The target was the branched-chain amino acid transport system ATP-binding protein from Solirubrobacter.

Target sequence: MIEVAPGTIVAVLGHDGAPARAVRCFAGRGYVPPGRRVFGSLTVEENLAVGAYGRPKRYDRVYDRFPRLRERRRQRAGTLSGGEQQLLVIARALMGEPELLVLEDPSAGLAPPAIQAVAEAIAGLTVLIADEHLALARAAAQRVVLVEGGTTIFDLPREEAFADVRLGSGFLSSG

Starting minibinder sequence: DEALDAQIHLSQEIYMIESSSDKKLQKKLINEFKKAVKVFEKMRASRQIKKNVNELKAKVKAVE

Folding the sequences together gives this model.
Amino acid sequence: MIEVAPGTIVAVLGHDGAPARAVRCFAGRGYVPPGRRVFGSLTVEENLAVGAYGRPKRYDRVYDRFPRLRERRRQRAGTLSGGEQQLLVIARALMGEPELLVLEDPSAGLAPPAIQAVAEAIAGLTVLIADEHLALARAAAQRVVLVEGGTTIFDLPREEAFADVRLGSGFLSSG
Amino acid sequence: DEALDAQIHLSQEIYMIESSSDKKLQKKLINEFKKAVKVFEKMRASRQIKKNVNELKAKVKAVE
């Protein structure tokens, strides 16, 4: 059982779908599935609106965290870059005011500047990340859980985790 | 699994559709759901995944 303290980011890392399987039991209103599945024919703001799940639409709280989305709020989501789409699906999940944000494969196919933008956007939130690449976890996580075949290999603070040889070059060769 | 990923996304879309109080936005969501189903129908999927997606389609029709 993975515990995520309020205001912290925990990254579950591994290969072959193991991180995704480990976090799906935590999925709820704050769950962001892989694939950056925006509603392409809807605007940015309309995408945000549907994430509120009937709650008050507190756009300003989300736009303060995602100023690039505010700038593009009337743009159709399908015309956003992949990094902007990733920010949008995260922002949409935040409209529901979740206690826990669960991100599955959020860095897949993203260039380094987009990964950094995601890291900055989720800073200070309560987040559980499932990822098979290290870059987002390295930029954002305070705690790292390494999993393999349904087994927790370690659960360590970030400094100890990234010093471990199992997160070395051998891990990167799969990505 | 491509088909499983599609089922997961379609399931989340249902939750958004069912919880929406804005009828104009709900209609747009239903249209997006139908497009995603057409994409799913071209995938290779297990009998169980196909059954699950058919159940989701019925839920959308009930909202319409």

All structures and binding changes described here were computed rather than measured.

Methionine in place of Lys28, on the binder's second helix, was predicted to weaken binding. The lysine had rested against target Leu42 and formed a salt bridge with target Glu46. Methionine touched both residues but had no charge to pair with the glutamate, which probably accounted for the loss. The starting design remained the template, the best design so far and the basis for the next mutation.

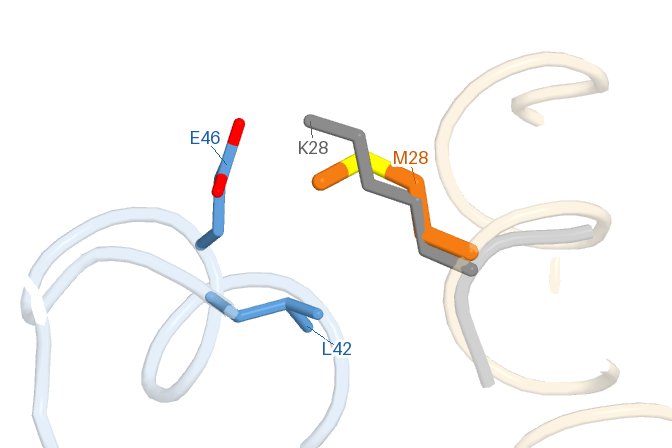
Methionine (orange) in place of Lys28 (gray), with target Leu42 and Glu46 in blue. Each close-up shows one of several predicted models, with close polar atoms joined by dashes; the description keeps to bonds found in a majority of the models.

Aspartate in place of Lys28 was predicted to weaken binding greatly. This variant could not be placed reliably on the target. A short acidic side chain would forfeit the salt bridge and might also repel target Glu46, consistent with a heavier penalty than for neutral methionine.

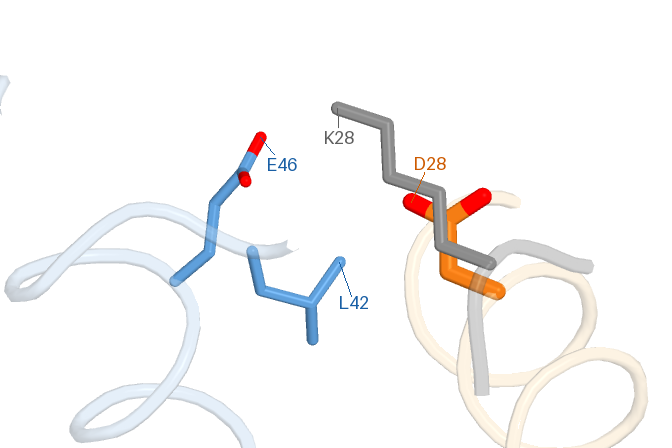
Aspartate in place of Lys28, beside target Leu42 and Glu46.

On the first helix, tryptophan in place of Met16 weakened predicted binding. Methionine had nestled among target Phe39, Val50, Tyr53 and Arg92. Tryptophan kept these neighbors and added a hydrogen bond to Tyr53, but binder Leu25 lost contact with target Glu46, suggesting that the bulky ring disturbed nearby packing.

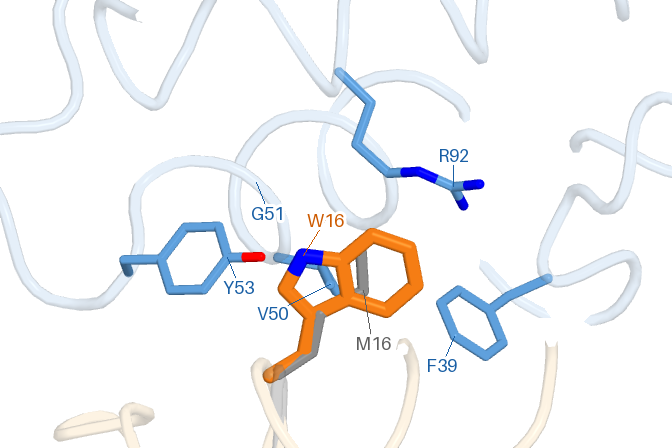
Tryptophan in place of Met16, among target Phe39, Val50, Tyr53 and Arg92.

Binding was also expected to weaken with methionine in place of Leu25, on the second helix. Leucine had touched target Glu46, Ala49 and Val50, whereas methionine exchanged Ala49 for Leu42. Elsewhere, binder Asp5 came close to the similarly charged target Glu104. Either the altered fit or that repulsion could have contributed.

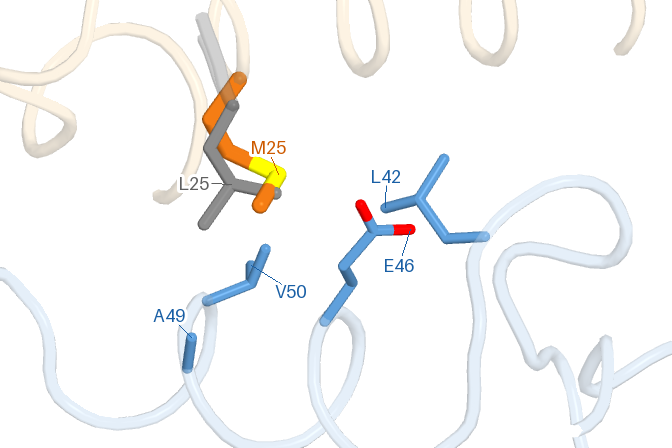
Methionine in place of Leu25, with target Leu42, Glu46, Ala49 and Val50.

Phenylalanine in place of Glu32, farther along the second helix, was predicted to weaken binding sharply. Glutamate had lain against target Phe39 and Leu42 while hydrogen bonding to Ser41. The variant had no dependable bound structure, possibly because a nonpolar ring could not replace that bond.

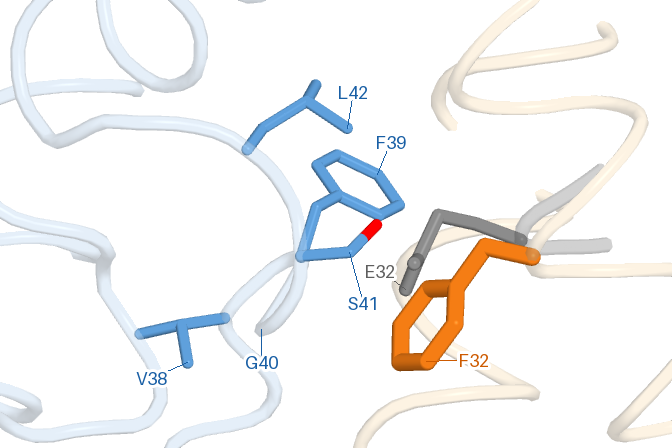
Phenylalanine in place of Glu32, overlaid on the template's pose near target Phe39, Ser41 and Leu42.

With valine in place of Met16, predicted binding became much weaker, and the binder's position was uncertain. The short, branched side chain probably could not reach across the patch that methionine had covered, formed by target Phe39, Val50, Tyr53 and Arg92.

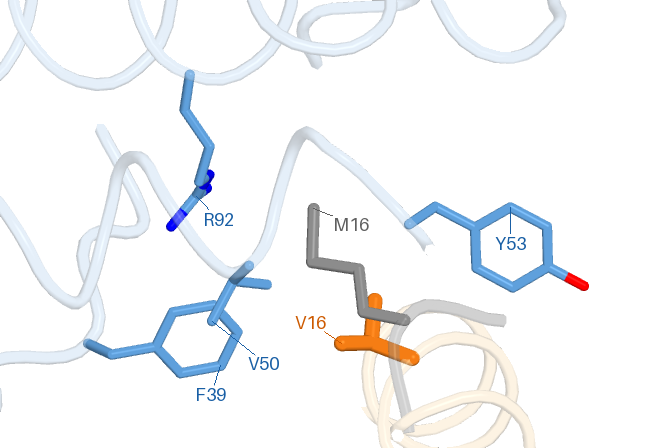
Valine in place of Met16, with target Phe39, Val50, Tyr53 and Arg92.

Tyrosine in place of Asp5, near the start of the first helix, was predicted to strengthen binding. Aspartate had only grazed target Arg24. Tyrosine formed hydrogen bonds with target Arg24 and Glu104 and lay against Pro34 and Glu104, while binder Glu32 gained a bond to the backbone of target Ser41. The longer, neutral side chain plausibly suited this site of mixed charge because its hydroxyl can both donate and accept hydrogen bonds. This variant became the template.

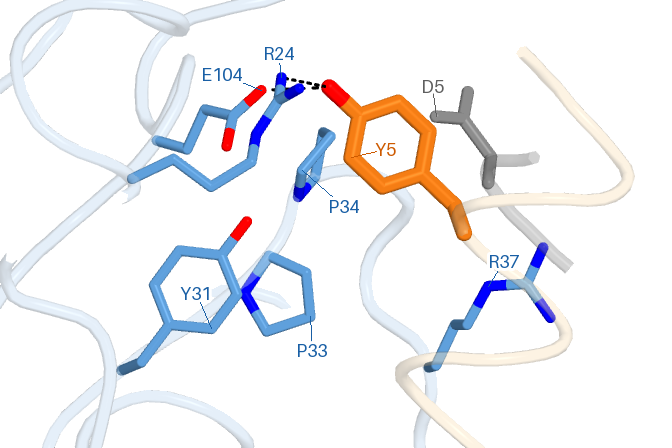
Tyrosine in place of Asp5, near target Arg24, Pro34 and Glu104.

A large weakening of binding was predicted for tyrosine in place of Met16. The ring retained methionine's partners and also reached target Gly51, but binder Tyr5 lost its packing against target Glu104. A rigid ring may have shifted the binder, although the contacts did not explain why tyrosine fared worse than the larger tryptophan.

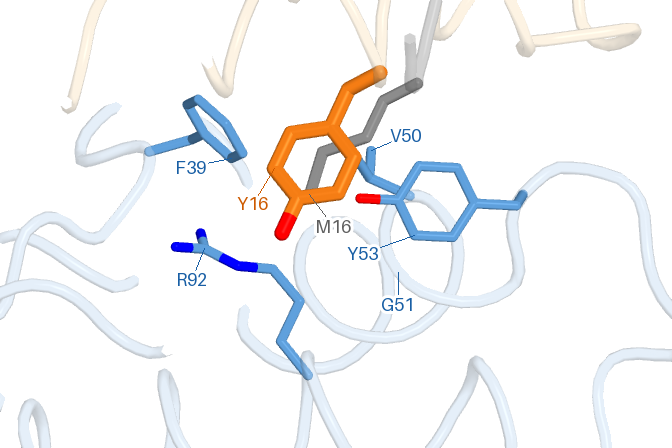
Tyrosine in place of Met16, among target Phe39, Val50, Gly51, Tyr53 and Arg92.

Glutamine in place of Glu32 was computed to weaken binding severely. In the template, glutamate bonded to both the side chain and the backbone of target Ser41, whereas the variant yielded no trustworthy complex. Because glutamine is similar in size but neutral, the result pointed to a need for the carboxylate itself.

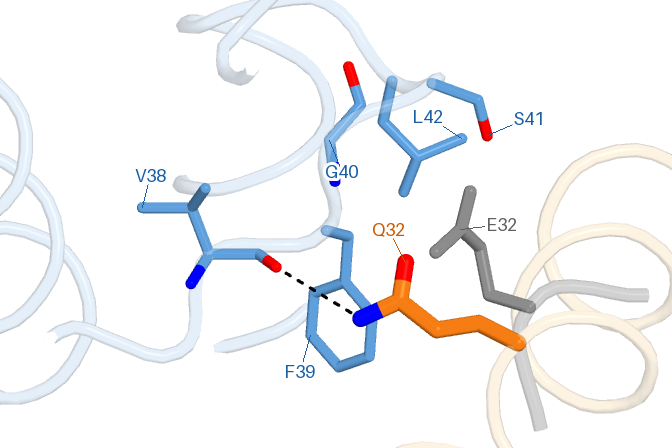
Glutamine in place of Glu32, beside the target loop from Val38 to Leu42.

Lysine in place of Glu32 likewise weakened predicted binding by a wide margin, leaving the bound arrangement unresolved. Lysine reversed the charge, and its ammonium group cannot accept hydrogen bonds, as glutamate presumably did from target Ser41.

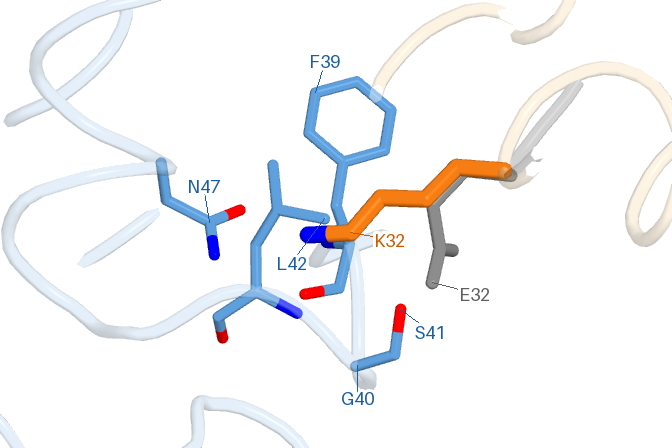
Lysine in place of Glu32, overlaid on the template's pose near target Phe39, Ser41, Leu42 and Asn47.

For isoleucine in place of Met16, the prediction was much weaker binding. No reliable placement emerged, even though isoleucine is hydrophobic and close to methionine in volume. Like valine, it branches next to the backbone, which may have kept it from fitting among target Phe39, Val50 and Tyr53.

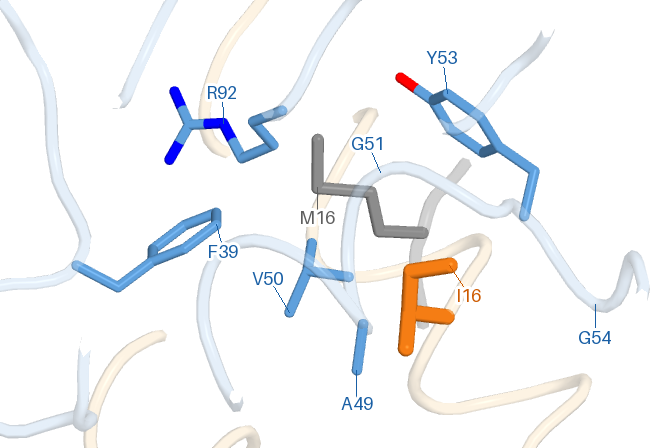
Isoleucine in place of Met16, with target Phe39, Val50, Tyr53 and Arg92.

Valine in place of Glu32 was expected to weaken binding greatly. Its contacts could not be assigned with confidence, but a short hydrocarbon side chain had no means of reproducing glutamate's hydrogen bonds to target Ser41.

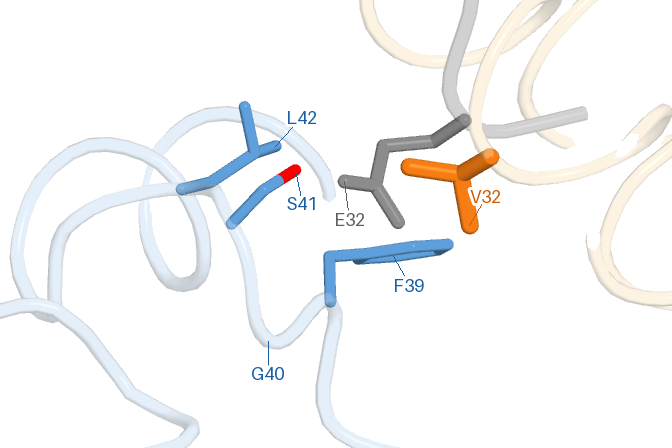
Valine in place of Glu32, with target Phe39, Gly40, Ser41 and Leu42.

Aspartate in place of Tyr15, on the first helix, strengthened predicted binding. Both the old and the new side chain touched target Tyr53, so the contacts offered no clear reason for the gain, though they suggested that an aromatic partner was unnecessary there. The mutation joined Tyr5 in the template.

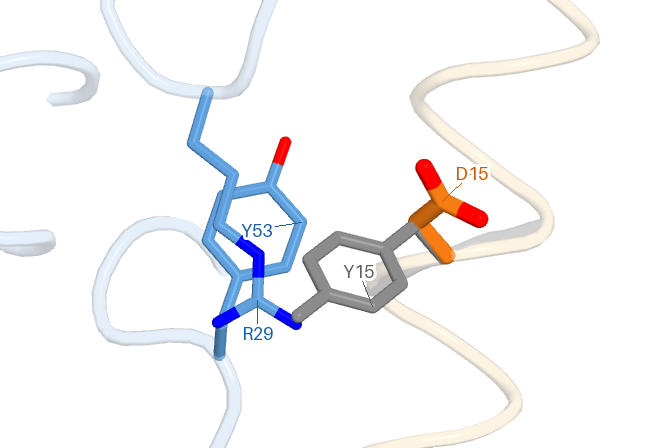
Aspartate in place of Tyr15, with target Arg29 and Tyr53.

Phenylalanine in place of Leu25 was predicted to weaken binding substantially. In this template, leucine met target Leu42, Glu46 and Val50, but phenylalanine kept only Glu46. The flat, larger ring apparently could not settle against the two hydrophobic partners.

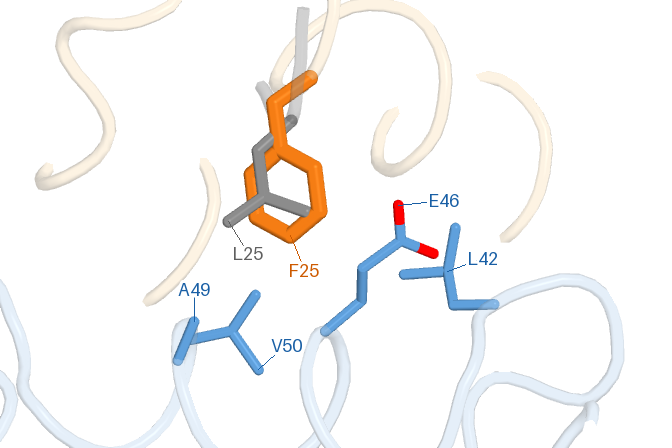
Phenylalanine in place of Leu25, with target Leu42, Glu46, Ala49 and Val50.

With tryptophan in place of Glu32, modelled binding weakened drastically, and no credible bound structure was obtained. The template's glutamate now bonded to the backbone of target Gly40 as well as to Ser41. A bulky indole, which is a poor hydrogen bond acceptor, was unlikely to satisfy that loop.

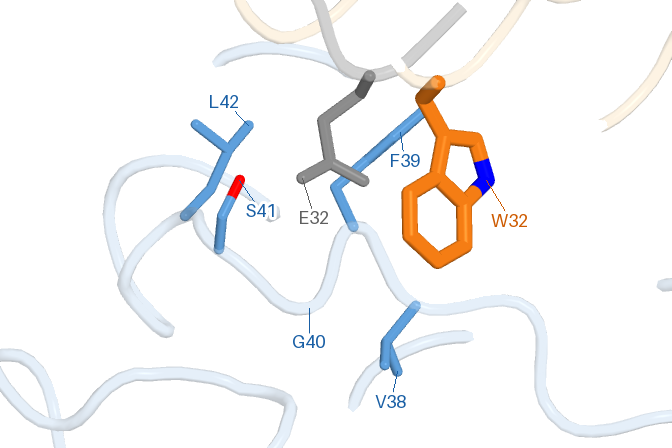
Tryptophan in place of Glu32, beside the target loop from Val38 to Leu42.

Tyrosine in place of Glu13, on the first helix, was predicted to weaken binding markedly. Either side chain contacted target Phe39, and binder His9 even gained a hydrogen bond to the backbone of target Arg37. These contacts left the loss unexplained, although crowding by the ring was possible.

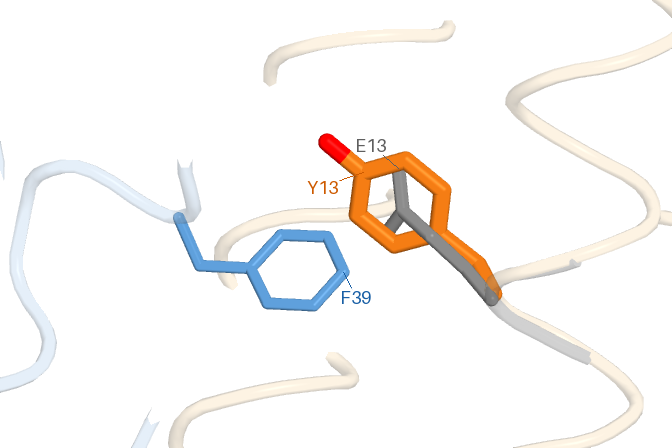
Tyrosine in place of Glu13, next to target Phe39.

Glutamine in place of His9, one helical turn earlier, left predicted binding essentially unchanged. Glutamine preserved histidine's contact with target Arg37 and added a hydrogen bond to its backbone, perhaps only offsetting bonds otherwise made with water. The template kept His9.

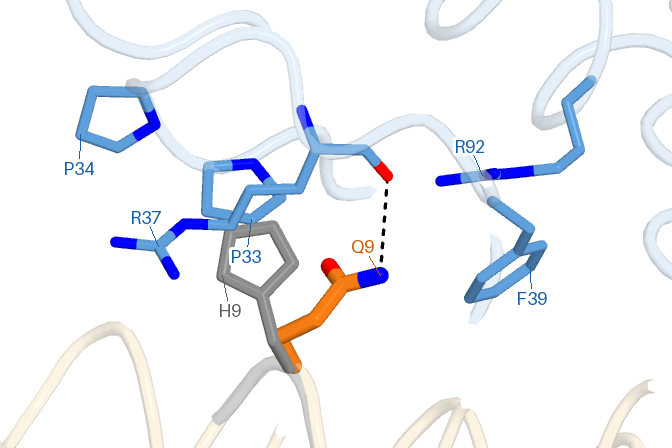
Glutamine in place of His9, near target Pro33, Pro34, Arg37 and Phe39.

Threonine in place of Glu13 was predicted to strengthen binding. Like glutamate, it leaned on target Phe39, with no new contact to explain the gain. A small, uncharged side chain may have suited that nonpolar ring better than either a carboxylate or a bulky tyrosine. The mutation was retained.

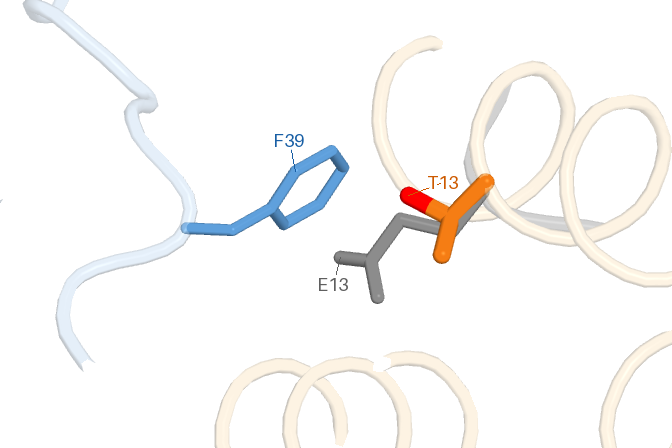
Threonine in place of Glu13, next to target Phe39.

The best design overall carried tyrosine in place of Asp5, threonine in place of Glu13 and aspartate in place of Tyr15. Its interface was modelled with confidence, and it was predicted to bind far more strongly than the starting design.

Final sequence: DEALYAQIHLSQTIDMIESSSDKKLQKKLINEFKKAVKVFEKMRASRQIKKNVNELKAKVKAVE

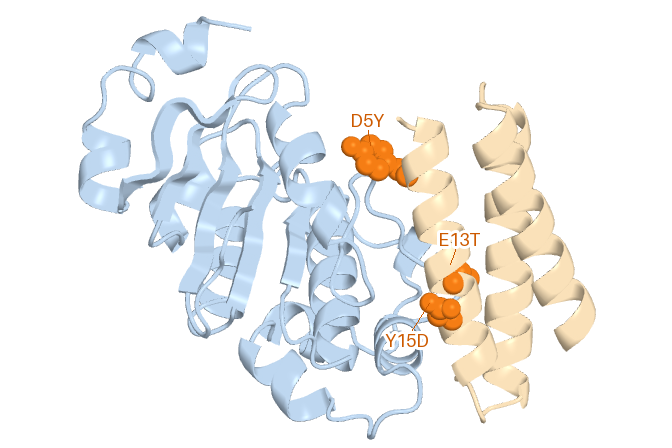
The final complex, with the target in pale blue, the binder in pale orange, and binder Tyr5, Thr13 and Asp15 as orange spheres.

Taken together, the predictions favored a binder that covered target Phe39, Leu42, Val50 and Tyr53 with well-fitted, nonaromatic hydrophobic side chains. Flexible, unbranched methionine was preferred at binder position 16 and leucine at 25, alongside Leu29, which was not varied. Around this patch, they favored polar anchors: glutamate at 32 for the target's Gly40 and Ser41, lysine at 28 for its Glu46, and tyrosine at 5 to span its Arg24 and Glu104. Smaller residues did well at binder positions 13 (threonine) and 15 (aspartate). The predictions disfavored the aromatic rings tried at 13, 16, 25 and 32, branching next to the backbone at 16, loss or reversal of the positive charge at 28, and every tested replacement of Glu32, even glutamine.